# Shaping a nanobody against a Rickettsia phage-related transcriptional regulator

This site on a phage-related transcriptional regulator from Rickettsia posed a mixed chemical problem. Hydrophobic side chains, which favor burial, lay beside aspartates and loop backbone, which need water or polar partners. A binder had to cover the former while satisfying the latter.

Target sequence: MSDKHIIEYQGKPAFVVLPFNEYQELINFKKRHITDEELYLEGIAKNEEYFPEELVQKILSGENPIKVYREYRGLSQEQLATKIGKTKQYISAIEKGSRTGTIDTLKKLSTVLNIDLDML

Starting nanobody: EVQLVESGGGVVQPGRSLRLSCAASGFTLSDYSMHWVRQAPGKGLEWIGWILRSGRIYYNPSLKSLVTISRDDSTNTLYLQMNSLRAEDTAIYYCARSGFSVSGNYRVYWGKGTLVTVSS

Co-folded model of the target and the binder:
């Protein structure tokens, strides 16, 4: 049974004393229920990259990760193609799996999409 | 043949810790990106974390303080350490391998899953 003590200041509740395990449960609960947007913003503030669960689910379902990351960055096939010096048709072929990207092309894609090459 | 076999699941009491294993055969773990994913009853897939070929690890931020992913190359085994388990952590836990094949096709290979039930 937890034993909670409320400490008042000037007649109002100001502090609470609770068992450390209950404190940890509250902190873990808060962390488990923050939104994807909040996680994204927190990651930017910490200079970390986060992946919304929907994006990760698309990758795990077998969608082409170049397409998934391109859409996540808000780029059209034409915009991505221009940034790496290729045609829209070239990007479309890679995303469909009818063309295999070279190592150099994959490096350019990872740079433009701001991801680690290992993510491809 | 690529195979992923999760183990270490079972019934545990709330507040306890549990370590899951994913034994890989047919490939070298450090050559591919690996994931831990879970699915609670009646729910969709929840991504837990991602270990890249380089050994760099990305966690779902909502779970980052509760889980640790590690890899033992000598036994070709992936691990998931989970702490402070609660009833909502009840799920089937899967490991998965993602990556491009030599033919350029993107593929995801799933393990069979291991059931973790957190119950008092």
């Amino acid at each position: 049974m937890s034993d909670k003590h409320i400490i008042e200041y000037q007649g109002k509740p100001a502090f609470v004393v609770l068992p450390f395990n209950e404190y940890q449960e509250l902190i873990n609960f808060k962390k488990r229920h923050i939104t994807d947007e909040e996680l994204y913003l927190e990651g930017i503030a910490k200079n970390e990259e986060y992946f919304p669960e929907e994006l990760v689910q698309k990758i795990l379902s077998g969608e082409n990760p170049i397409k998934v990351y391109r859409e996540y960055r808000g780029l059209s096939q034409e915009q991505l193609a221009t940034k790496i010096g290729k045609t829209k048709q070239y990007i479309s072929a890679i995303e469909k799996g009818s063309r295999t990207g070279t190592i150099d092309t994959l490096k350019k894609l990872s740079t433009v999409l701001n991801i680690d090459l290992d993510m491809l | 043949e690529v195979q992923l076999v999760e183990s270490g699941g079972g019934v545990v009491q709330p507040g306890r810790s549990l370590r899951l294993s994913c034994a890989a055969s047919g490939f070298t773990l450090s050559d591919y990106s690996m994931h831990w994913v879970r699915q609670a009853p009646g729910k969709g897939l929840e991504w837990i974390g991602w270990i890249l070929r380089s050994g760099r690890i990305y966690y779902n931020p909502s779970l980052k303080s509760l889980v640790t992913i590690s890899r033992d190359d000598s036994t070709n085994t992936l691990y998931l350490q989970m702490n402070s388990l609660r009833a909502e952590d009840t799920a089937i836990y899967y490991c998965a391998r993602s990556g491009f094949s030599v033919s350029g096709n993107y593929r995801v290979y799933w393990g069979k899953g291991t059931l973790v039930t957190v119950s008092s």

All structures and changes in binding described here were predicted by computation, and none was measured. Residues are numbered sequentially along each chain, without an antibody numbering scheme.

In the starting model, the binder's CDR2 met target Phe51, Asp116, Asp118 and Met119, its CDR3 lay against target Ile59, Pro65 and Leu120, and its framework helped cover target Val56 and Leu60. Each mutant was built from and compared with the template, meaning the best design up to that point.

1. When introduced into CDR3, Phe100Val had no clear effect on predicted binding. The phenylalanine had rested against target Pro65 and Leu120, whereas valine only grazed Leu120. Binder Arg53 also gained a hydrogen bond to the backbone of target Asp118. The ring appeared dispensable, but the edit offered no advantage and was not kept.

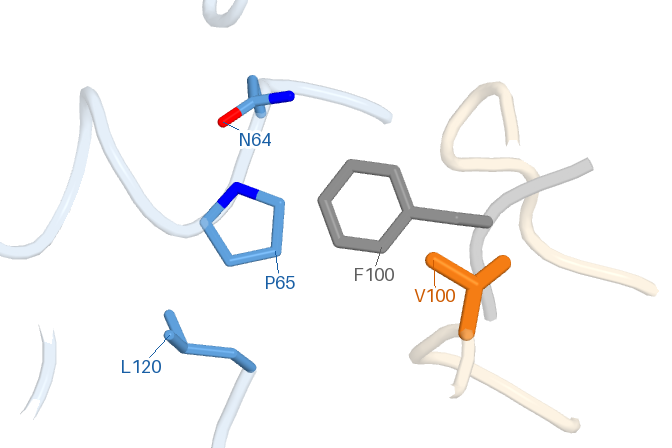
Phe100Val, with the old side chain in gray, the new one in orange, and target Asn64, Pro65 and Leu120 in blue. Dashes in these pictures mark polar contacts in a single prediction; only those that persist from model to model count as bonds in the text.

2. With Tyr58Met in CDR2, computed binding stayed about level with the template, which was retained. Tyrosine had packed against target Phe51 and Met119 and hydrogen-bonded to Asp116, while methionine merely brushed Phe51. The contacts did not explain why this loss cost so little.

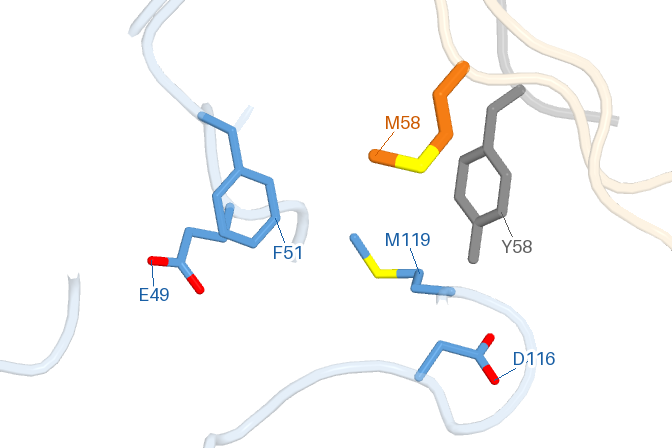
Tyr58Met beside target Glu49, Phe51, Asp116 and Met119.

3. In the modelled complex, Tyr58Asn was roughly affinity-neutral. The short amide gave up the tyrosine's contacts and scarcely reached target Glu49. The pose shifted, and binder Lys64 lost its salt bridge to target Glu48, while binder Tyr106 traded packing on target Ile59 for a hydrogen bond to its backbone. Rearrangement may have cushioned the losses. The template stood.

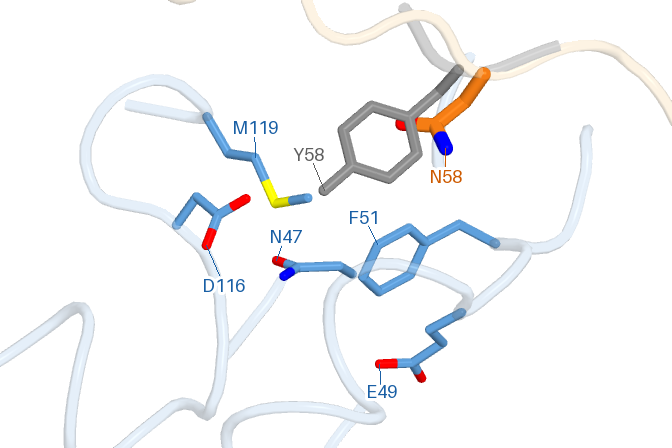
Tyr58Asn beside target Asn47, Glu49, Phe51, Asp116 and Met119.

4. Introducing Leu52Trp/Ser54Tyr/Phe100Met was predicted to lower binding, and the mutant was dropped. In the template, binder Leu52 lay against target Asp118 and Met119, and binder Ser54 hydrogen-bonded to that aspartate. Large rings might have crowded this loop, but the mutant could not be placed reliably, and no single edit could be blamed.

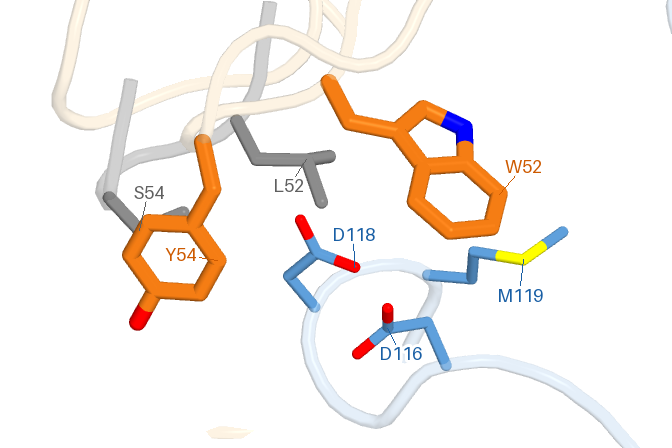
Leu52Trp and Ser54Tyr near target Asp116, Asp118 and Met119.

5. In the Phe100Tyr mutant, the predicted interaction was preserved. The ring still met target Leu120 but exchanged packing on Pro65 for a hydrogen bond to Asn64, while binder Trp50 picked up target Ile59. A new hydrogen bond often just replaces one to water, which may explain the even result. The edit was not adopted.

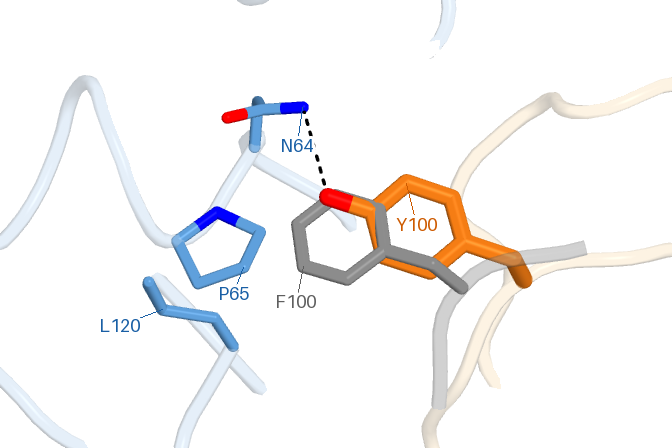
Phe100Tyr beside target Asn64, Pro65 and Leu120.

6. In this binder, Tyr106Ser did not appreciably alter computed binding. The CDR3 tyrosine had covered target Ile59, Gly62 and Pro65. Serine kept only Gly62, but hydrogen-bonded to its backbone, and binder Arg53 gained a bond to the backbone of target Asp118. Polar gains plausibly offset the lost packing, and the template remained.

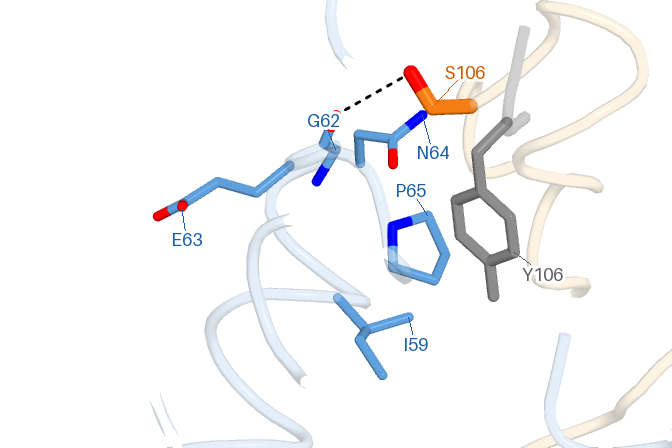
Tyr106Ser beside target Ile59 and Gly62 through Pro65.

7. When introduced together, Ser54Arg/Asn105Gln/Tyr106Phe improved predicted binding. Binder Arg54 kept its backbone hydrogen bond to target Asp118 and replaced the serine's side-chain bond with packing and a salt bridge. Binder Asn105 had hardly reached target Gly97, whereas the longer glutamine bonded to the backbone of target Lys96. Binder Phe106 retained the tyrosine's packing and added target Asn64. Binder Trp50, Leu52 and Arg53 also gained contacts. The credit could not be divided, and all three edits entered the template.

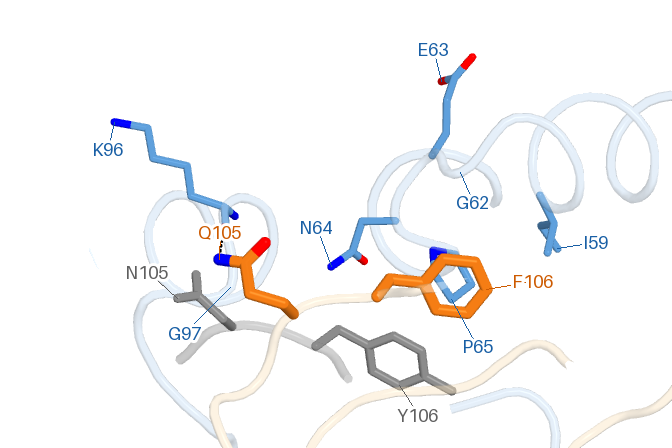
Tyr106Phe and Asn105Gln with target Ile59, Gly62 through Pro65, Lys96 and Gly97.

8. With Phe100Tyr on this new template, expected binding was essentially unchanged. Phenylalanine had contacted target Asn64, Pro65 and Leu120, and tyrosine held only Leu120. The hydroxyl again seemed to offer nothing, so phenylalanine stayed.

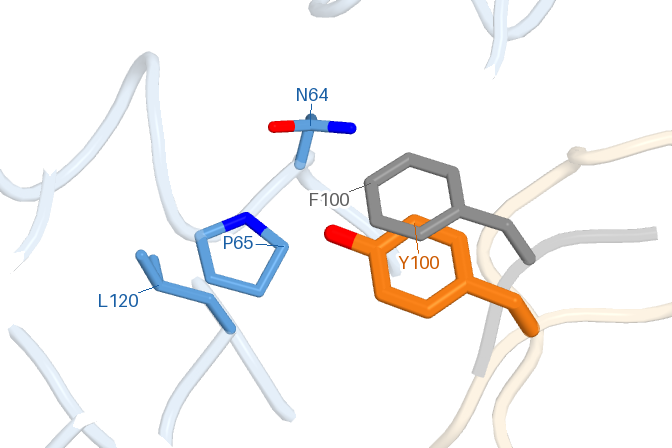
Phe100Tyr with target Asn64, Pro65 and Leu120.

9. In the modelled complex, Trp50Ile in CDR2 was an affinity-enhancing change. Tryptophan had lain against target Val56, Ile59 and Met119. With isoleucine the pose shifted, and both binder Ile50 and framework Trp47 settled against target Phe51, while binder Leu52 and Tyr58 left target Met119. The smaller hydrophobic side chain probably allowed a better fit around the target's ring. The edit was carried forward.

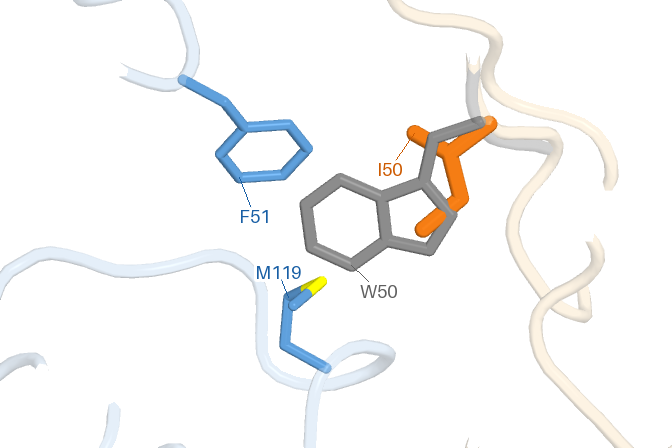
Trp50Ile near target Phe51 and Met119, with the old binder laid onto the new pose.

10. Introducing Leu52Asn lowered predicted binding sharply. The CDR2 leucine had packed against target Asp116 and Asp118. Asparagine, in a shifted pose, hydrogen-bonded to target Asp116 and touched Asp118 and Met119. These contacts looked no poorer and did not account for the drop. One possibility was that stripping water from an amide cost more than its bond repaid. Leucine was retained.

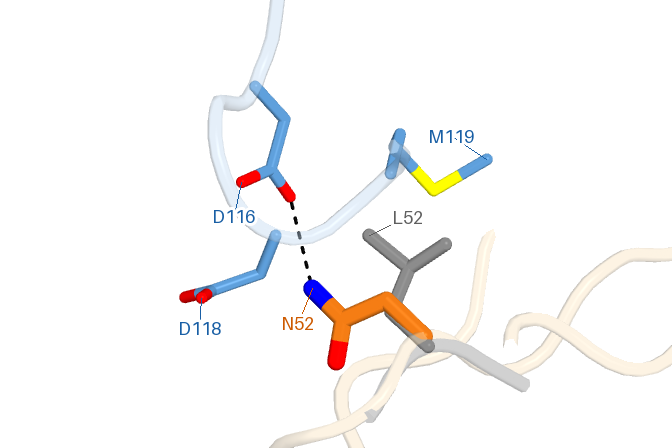
Leu52Asn beside target Asp116, Asp118 and Met119.

11. In the Ser33Gly mutant, the computed interaction was strengthened. This CDR1 serine had only skimmed target Asp118 in the template, and glycine made no lasting contact. The gains came elsewhere, as binder Val37 reached target Leu60 and binder Tyr58 packed against target Tyr50 and Asp116. Removing the side chain may have let the surfaces settle closer. Gly33 joined the template.

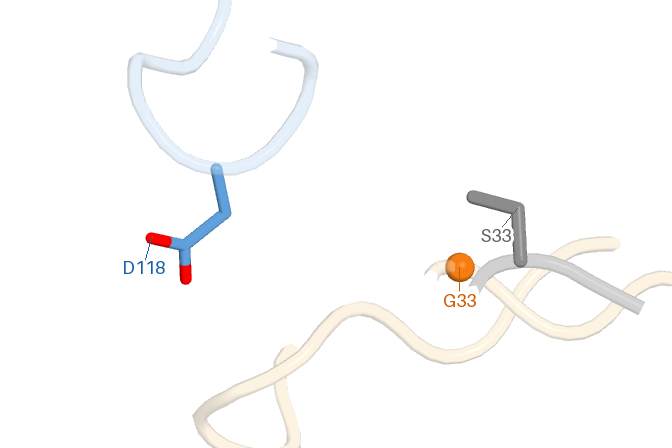
Ser33Gly near target Asp118.

12. In this binder, Ile57Thr made little difference to predicted binding and was not kept. Neither side chain engaged the target consistently, so this CDR2 position probably contributed little directly.

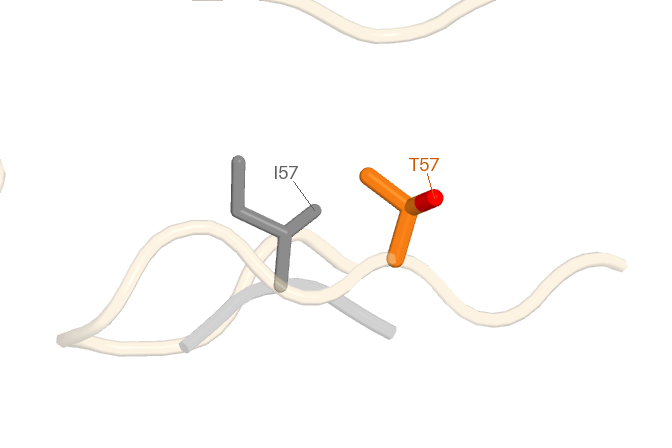
Ile57Thr, with no target residue close enough to be drawn.

13. When introduced into the template, Arg54Gly had no evident effect on modelled binding. The salt bridge to target Asp118 gave way to a hydrogen bond from the glycine backbone, and binder Arg53 and Tyr58 each lost some contact. The charge at binder position 54 thus seemed unnecessary, a caution against crediting it for mutant 7. The template kept its arginine.

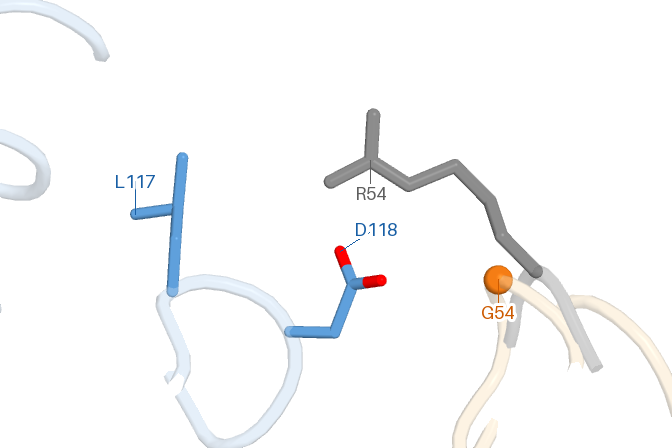
Arg54Gly beside target Leu117 and Asp118.

14. With Ile57Thr/Ser98Thr/Ser103Gly, predicted binding remained near that of the template. Binder Thr57 stayed clear of the target, Thr98 newly brushed target Ile59 and Leu60, and binder Gly103, like the serine before it, made only glancing contact. Binder Val37 and Trp47 lost their packing on target Leu60 without an apparent net cost. None of the edits was kept.

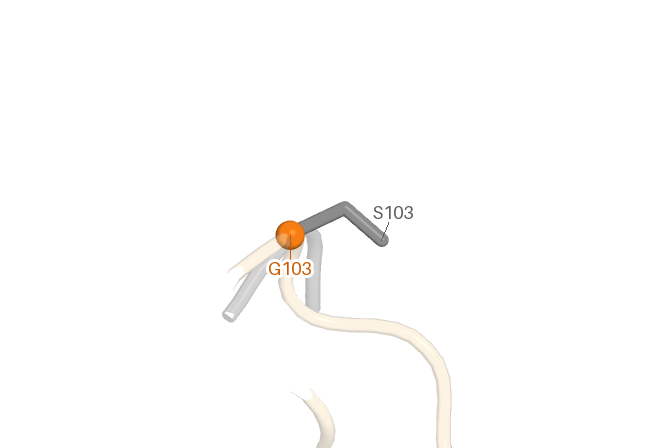
Ser103Gly, with the old binder laid onto the new pose and no target residue near enough to draw.

15. In the modelled complex, Ile50Trp/Arg54Lys/Val102Gly was an affinity-reducing change. The restored tryptophan met target Ile59 and Met119 instead of Phe51, and lysine touched target Asp118 without a salt bridge. Binder position 102 grazed target Thr100 either way. The pose moved, and binder Tyr58 lost its hold on target Asp116. The result agreed with mutant 9, although the other edits may have contributed. The template stood.

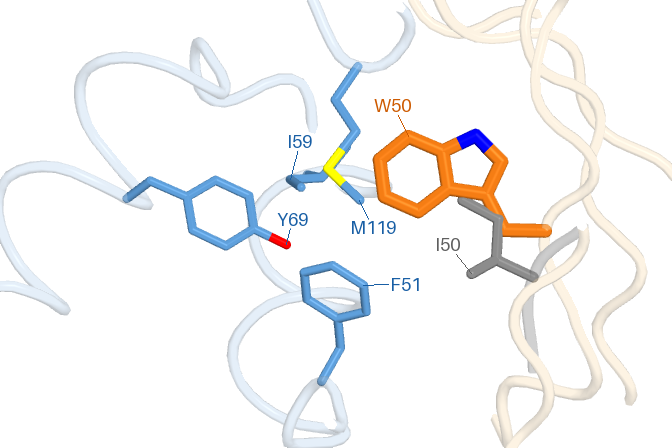
Ile50Trp among target Phe51, Ile59, Tyr69 and Met119.

16. Introducing Arg56Ile in CDR2 lowered computed binding. Both side chains made only slight contact with target Asp116, but binder Tyr58 stopped packing against that aspartate. Arginine may have supplied longer-range attraction to the acidic patch, which isoleucine could not. The edit was discarded.

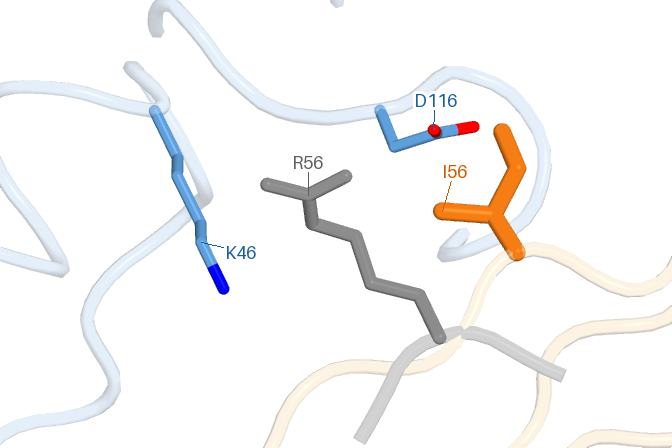
Arg56Ile near target Lys46 and Asp116.

17. In the Arg53Lys/Gly104Asn/Phe106Arg mutant, the predicted interaction was greatly weakened, and the template was retained. Binder Arg53 had held target Asp118 through packing, a salt bridge and a bond to its backbone. Binder Gly104 had lightly touched the target around Gly97, and binder Phe106 had covered target Ile59 and Gly62 through Pro65. Lost bonds, crowding or a buried charge could each have hurt, but no trustworthy pose emerged to distinguish them.

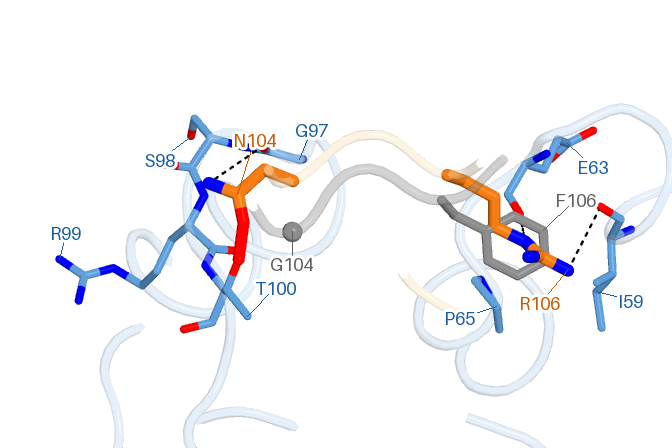
Phe106Arg and Gly104Asn with target Ile59, Glu63, Pro65 and Gly97 through Thr100.

The best design was mutant 11, carrying Ser33Gly/Trp50Ile/Ser54Arg/Asn105Gln/Tyr106Phe. Its predicted binding was far better than the starting nanobody's, and its interface was modelled with moderate confidence.

Final sequence: EVQLVESGGGVVQPGRSLRLSCAASGFTLSDYGMHWVRQAPGKGLEWIGIILRRGRIYYNPSLKSLVTISRDDSTNTLYLQMNSLRAEDTAIYYCARSGFSVSGQFRVYWGKGTLVTVSS

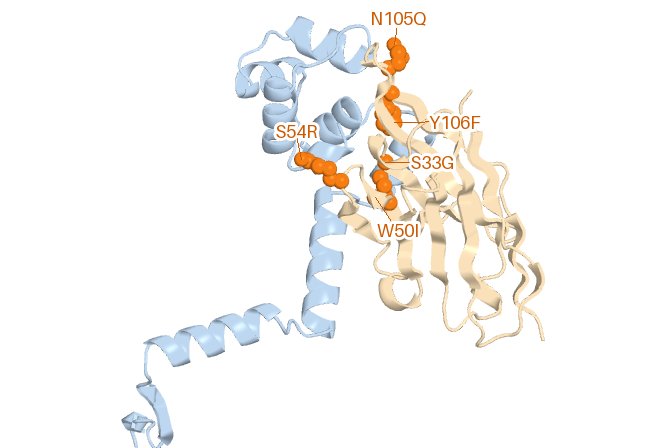
The whole final complex, with the target in pale blue, the binder in pale orange and the side chains that differ from the start as orange spheres.

For the hydrophobic part of the site, the predictions favored isoleucine over tryptophan at binder position 50, meeting target Phe51 alongside binder Trp47 and Tyr58. Glycine was preferred to serine at binder position 33. Binder His35, Val37, Trp47, Val108 and Trp110 covered target Leu60, although none was varied.

At target Asp116 and Asp118, the predictions favored a nonpolar leucine at binder position 52 with arginines nearby. Binder Arg56 mattered despite its slight contact, Arg53 formed a salt bridge but was never tested alone, and Arg54 was replaceable. In CDR3, the favored design placed Phe106 over the target's Gly62 loop and Gln105 against the backbone of target Lys96 and Gly97.

Binder positions 57, 58 and 100 tolerated the single edits tried. The predictions argued against asparagine at binder position 52 and isoleucine at 56 and, with less certainty about the cause, against combinations placing large rings at 52 and 54 or a charge at 106.